User: The surface my nanobody covers combines helices, strand residues and loops, including the C-terminal tail, of 2-amino-4-hydroxy-6-hydroxymethyldihydropteridine pyrophosphokinase from Bacteroidales.

Target: MENKRNRVLLCLGSNWDKEKNMERAAEMLRAHFVFIQFSQPVYTEPIDCPLSTTFLNRVAVLYSEESPARIKDVLKDIECCIGRKPEDKSCGRVPIDIDLLQWNDQILKAEDLTREYVLDGICSLLAAGENDEWCQ

Starting nanobody: EVQLVESGGGLVQPGRSLTLSCAASGFTNIPVIDGWYRQAPGKQRELVAAIVGDFTSYIDSVRGRFTISRDNAKNSIYLQMNSLRPEDTALYYCARYTKSRVTGKIYSYWGQGTQVTVSS

Reply: All structures and binding effects here come from computation, and none from measurement. Numbering runs sequentially along each chain, without an antibody scheme. The starting nanobody is the current lead until a variant outranks it.

User: The binder's R101, in CDR3, has no stable contact with the target. In which direction does R101W shift predicted affinity?

Reply: Neither; affinity is likely about unchanged. The tryptophan only grazes target Q136, so it probably buries too little surface to matter. R101 stays.

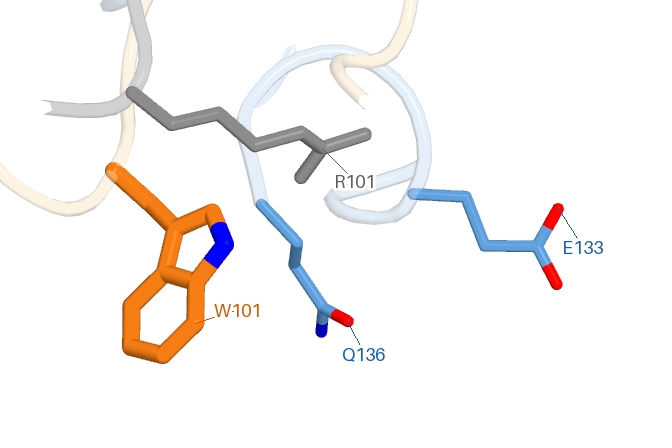
R101W near target E133 and Q136, with the old side chain in gray, the new one in orange and target residues in blue. Here and below, any dashes link polar atoms that lie close in one sampled model; the discussion ignores those that don't recur across predictions.

User: The binder's D54, in CDR2, also lacks a regular partner. Gain, loss or no change from D54S?

Reply: Essentially no predicted change. Serine finds no lasting contact either, suggesting that the charge matters little in this design. D54 stays.

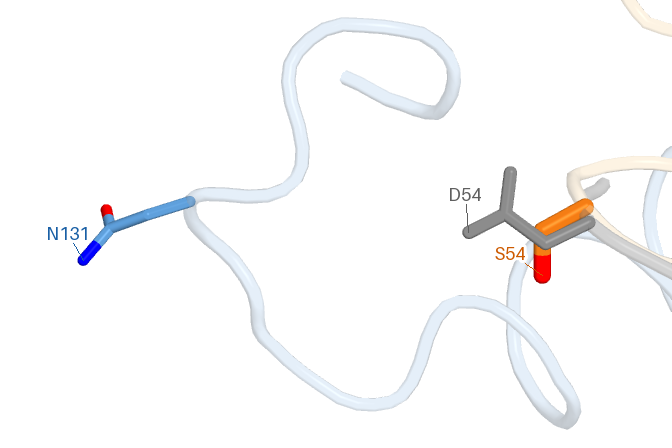
D54S beside target N131.

User: The binder's S57, in CDR2, rests against target Q102, D105 and I107. Quick sanity check on S57R: gain, loss or wash?

Reply: A large predicted loss. The variant cannot be placed reliably on the target, so its contacts are unknown. A long arginine probably does not fit where serine sits, next to the backbone hydrogen bonds joining binder Y58 to target D105 and I107. S57 stays.

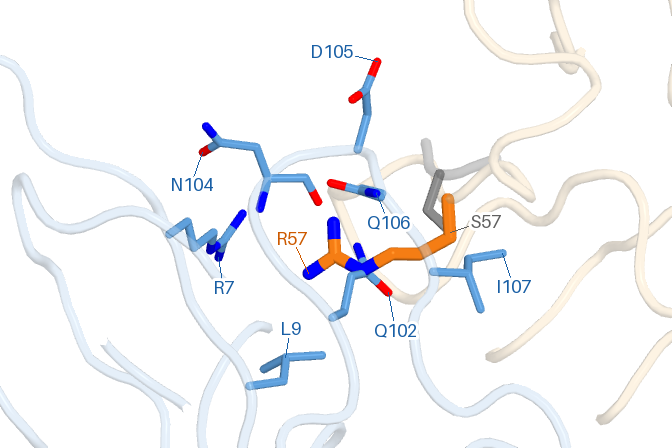
S57R overlaid on the earlier design's pose, with target R7, L9, Q102 and N104 through I107.

User: The binder's V52, also in CDR2, touches target L126. Is binding preserved, improved or reduced following V52F?

Reply: Greatly improved, in the prediction. Phenylalanine lies against I122, L126 and A127 of the target. The larger ring plausibly fills hydrophobic space that valine leaves empty. This variant becomes the current lead.

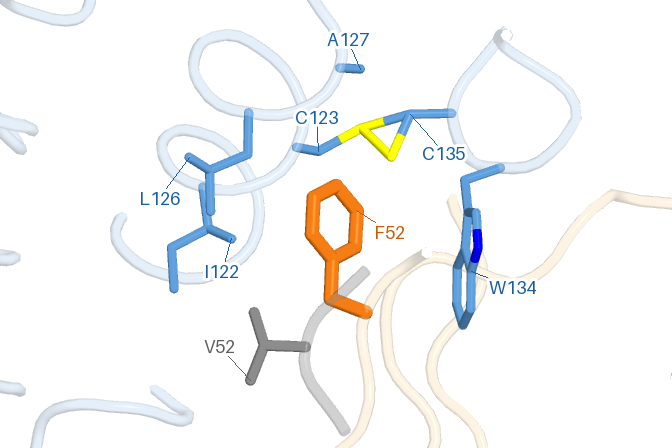
V52F among target I122, C123, L126, A127, W134 and C135.

User: With F52 in place, binder S57 keeps its neighbors and hydrogen-bonds to target Q102. Should I expect S57Y to leave binding intact, or change it?

Reply: Expect a change, much for the worse. No dependable bound arrangement emerges. Tyrosine and arginine differ chemically but are both large, which points to crowding, perhaps compounded by losing serine's hydrogen bond. The current lead keeps S57.

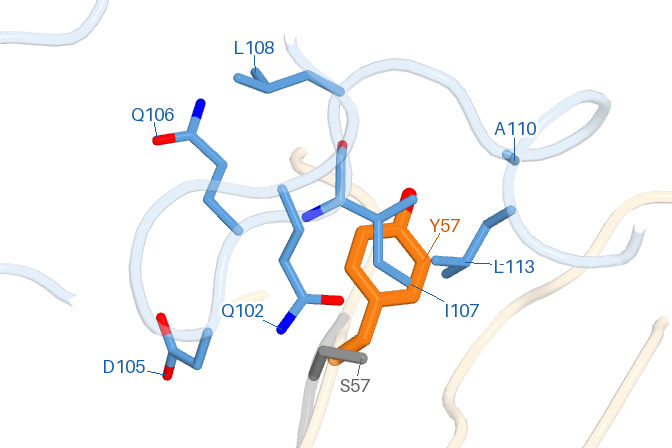
S57Y overlaid on the earlier design's pose, with target Q102, D105 through L108, A110 and L113.

User: The binder's F55, in CDR2, leans on target R7. Would the F55W variant bind less well than the current lead?

Reply: No, it is predicted to bind better. Tryptophan keeps target R7, adds V8, L9, V61 and Q102, and hydrogen-bonds to the backbone of N104. Its broader ring and NH donor probably both suit this patch of strands. Elsewhere, binder D54 gains a salt bridge with target R7, and binder R101 a hydrogen bond to the backbone of target Q136. The current lead is now V52F/F55W.

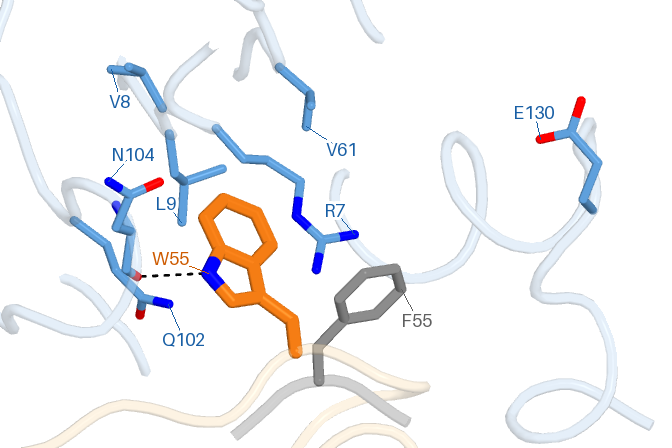
F55W with target R7, V8, L9, V61, Q102 and N104.

User: The binder's P31, in CDR1, just brushes target W134 and C135. Which way does P31W move predicted affinity?

Reply: Neither way, to any clear degree. The new ring settles against target E133 and W134. Meanwhile, binder W55 picks up target L126 but loses L9, Q102 and its bond to N104, so gains and losses may cancel. P31 stays.

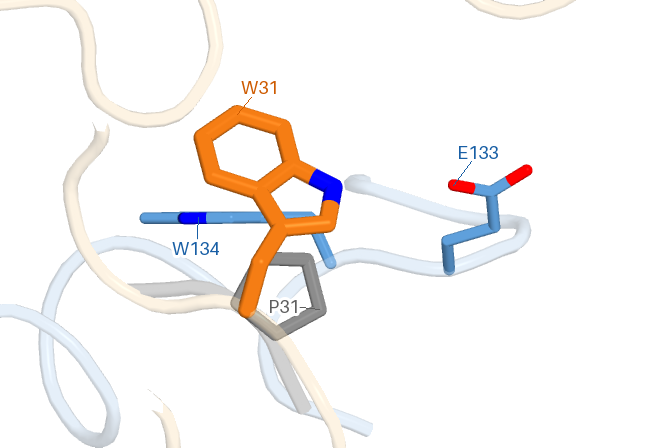
P31W beside target E133 and W134.

User: The binder's G53, in CDR2, has only a glancing contact with target W134. Gain, loss or no change from G53R?

Reply: No appreciable change is predicted. Arginine meets target D132 and W134, forming a salt bridge with the former and a hydrogen bond to the L126 backbone. Binder W55 also reaches target L126, while binder R101 loses its bond to the tail. The cost of desolvating and ordering arginine may offset its contacts. G53 stays.

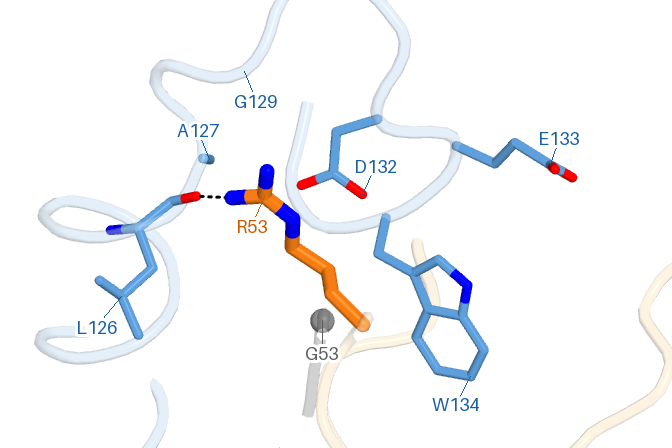
G53R with target L126, A127, D132 and W134.

User: Binder W55 covers target R7, V8, L9, V61 and Q102 and bonds to the N104 backbone. Quick check on W55K: gain, loss or wash?

Reply: A large computed loss. Lysine holds no lasting contact, and the salt bridge from binder D54 to target R7 is among several other contacts lost. New framework contacts with target L113 and T114 do not compensate. A flexible, charged chain probably cannot replace a broad ring, especially beside the positive R7. W55 stays.

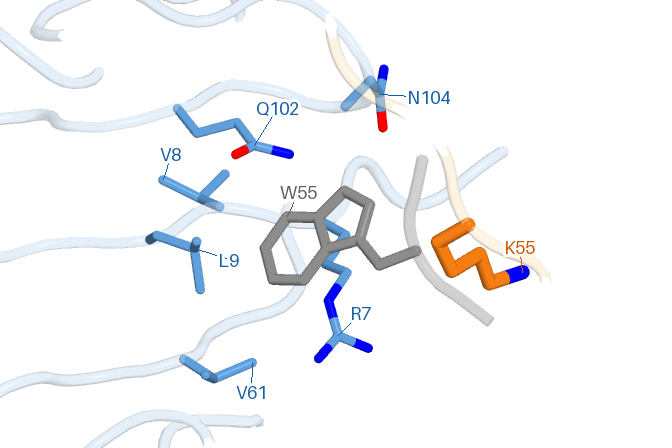
W55K with target R7, V8, L9, V61, Q102 and N104.

User: The binder's K99, in CDR3, forms a salt bridge with target D120. Does K99N preserve, improve or reduce binding?

Reply: It reduces predicted binding. Asparagine only skims target D120 and Q136. Being shorter and neutral, it cannot keep the charge pairing, which likely explains the drop. K99 stays.

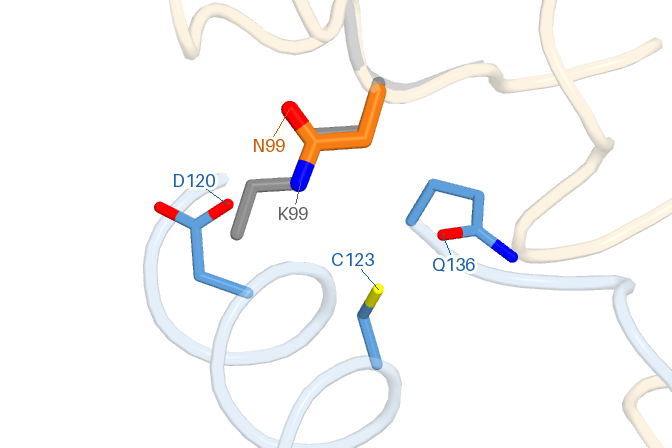
K99N near target D120, C123 and Q136.

User: Back to binder P31 and its faint contact with target W134 and C135. Should I expect P31I to leave binding intact, or change it?

Reply: Expect it to stay about intact. Isoleucine touches the same residues just as lightly, so its hydrophobic surface apparently goes unused. The substitution is not carried forward.

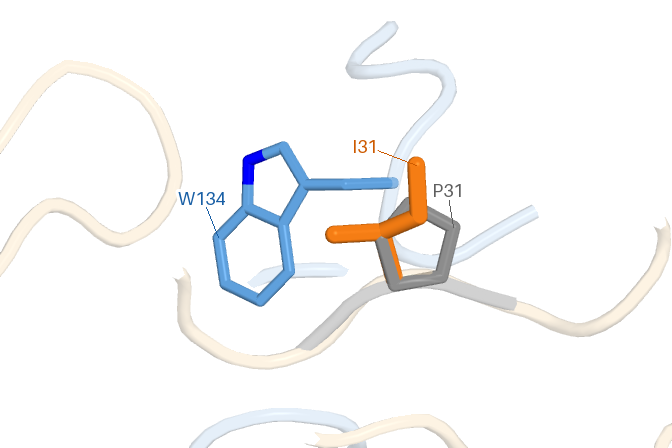
P31I beside target W134.

User: Binder G53 sits just within reach of target W134. Would the G53A variant bind less well than the current lead?

Reply: No, about as well, by prediction. Alanine grazes target L126, which binder W55 also reaches, while binder V32 loses target C123 and binder R101 loses its bond to target Q136. With both alanine and arginine tolerated, this position seems to offer room but little reward. G53 stays.

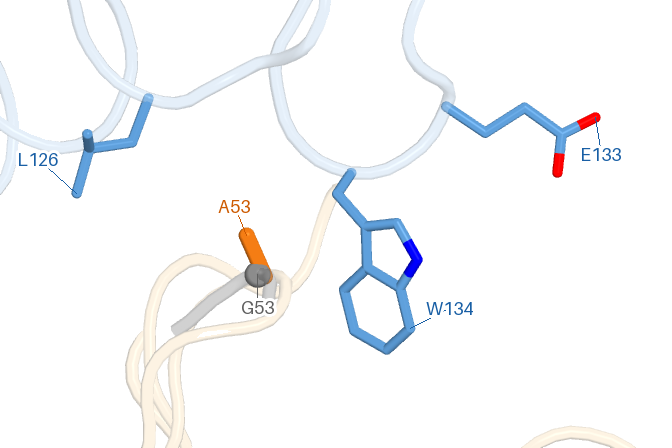
G53A with target L126, E133 and W134.

User: P31K puts a charge where the binder's proline skims target W134 and C135. In which direction does predicted affinity shift?

Reply: Downward; affinity likely drops, even though lysine forms a salt bridge with target E130. Binder V32 loses target L119 and C123, and binder W55 loses target V8, while new contacts form with target D120, C123 and L126. Reaching E130 may pull CDR1 out of its better packing, though the mixed changes leave the cause uncertain. P31 stays.

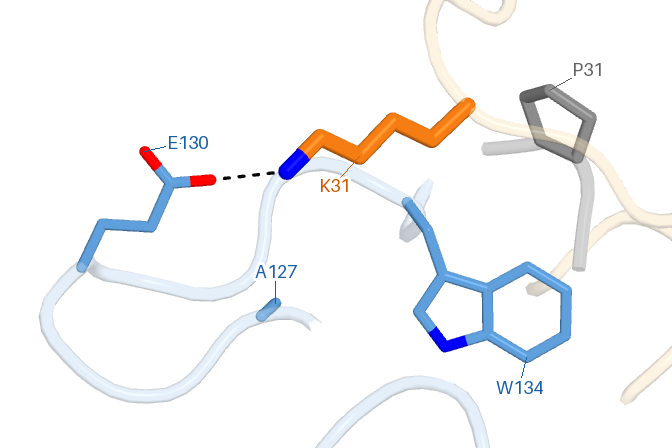
P31K near target A127, E130 and W134.

User: W55Y swaps the binder's ring that spans target R7, V8, L9, V61 and Q102 and bonds to N104. Gain, loss or no change?

Reply: A predicted loss. Tyrosine keeps only target R7, and amid other shifts the binder's D54 salt bridge and R101 hydrogen bond disappear. Tyrosine resembles the original phenylalanine here, suggesting that a single ring is too small for the patch. W55 stays.

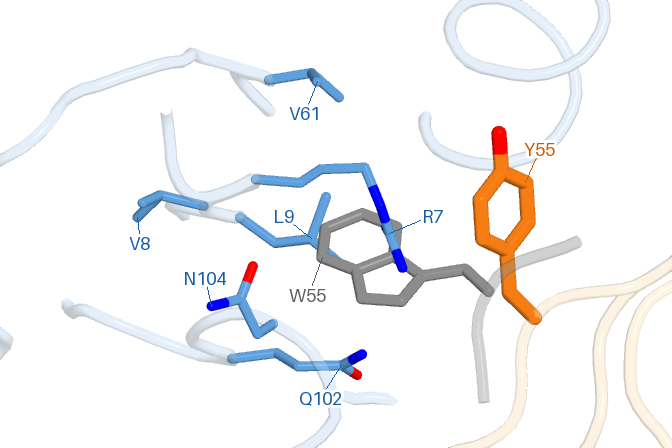
W55Y with target R7, V8, L9, V61, Q102 and N104.

User: The binder's I33, in CDR1, sits against target L119. Sanity check on I33M: gain, loss or wash?

Reply: A predicted gain. Methionine keeps target L119 and extends to T114, while binder F52 gains target L113. An unbranched, flexible side chain probably follows this surface better than isoleucine can. The current lead becomes I33M/V52F/F55W.

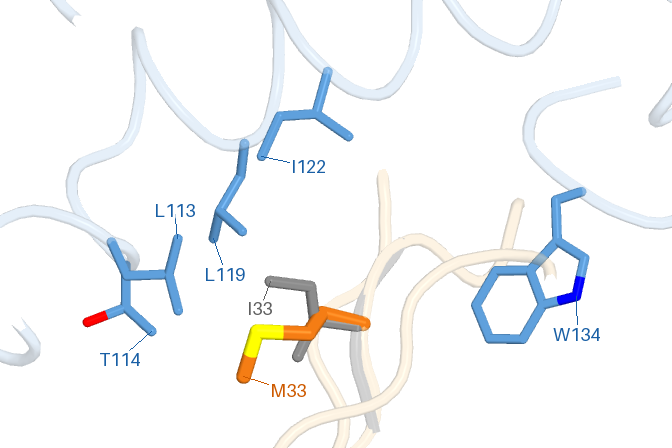
I33M among target L113, T114, L119, I122 and W134.

User: In this lead, binder P31 rests against target W134. Is binding preserved, improved or reduced following P31T?

Reply: Preserved, as modelled. Threonine only brushes target W134. Binder F52 and W55 both gain target L126, and binder R101 loses its bond to target Q136, shifts that may roughly balance. P31 stays.

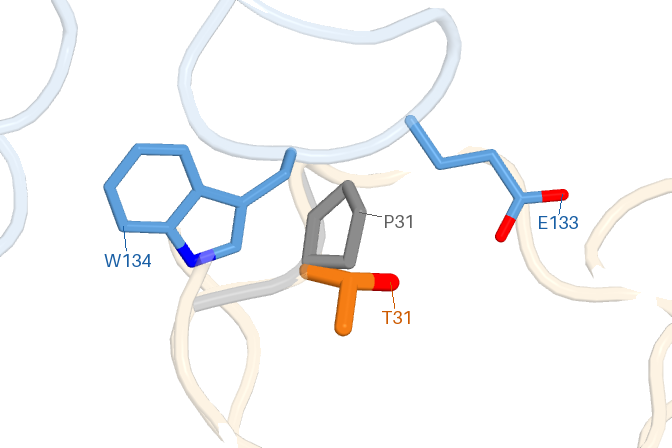
P31T beside target E133 and W134.

User: Which design ranks highest overall?

Reply: I33M/V52F/F55W, which is predicted to bind far better than the start and has a confidently modelled interface.

Its sequence: EVQLVESGGGLVQPGRSLTLSCAASGFTNIPVMDGWYRQAPGKQRELVAAIFGDWTSYIDSVRGRFTISRDNAKNSIYLQMNSLRPEDTALYYCARYTKSRVTGKIYSYWGQGTQVTVSS

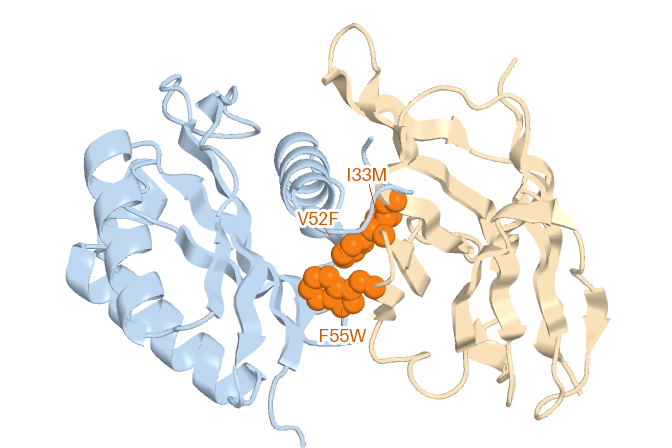
The whole final complex, with the target in pale blue, the binder in pale orange and side chains that differ from the start as orange spheres.

User: What does this target want from a binder?

Reply: The predictions favor hydrophobic side chains matched to each patch. At binder position 55, that means tryptophan, covering the target's strands around R7 and bonding to the N104 backbone. At 52 it means phenylalanine, which ends up against target Q102, L113 and I122, and at 33 methionine, reaching target T114 and L119.

Around these, they favor a small serine at binder position 57 and a positive lysine at 99, facing target D120. The binder's Y58 backbone pairing, R63 salt bridge to target D105, and packing through L47, I59 and Y97 appear in both the starting and final designs, though no variant tests them.

The substitutions tried at binder positions 53, 54 and 101, and the uncharged ones at 31, bring no predicted benefit, although 54 and 101 are varied only before they gain partners. The predictions argue against bulk at 57, a smaller ring or lysine at 55, a short neutral side chain at 99, and lysine at 31.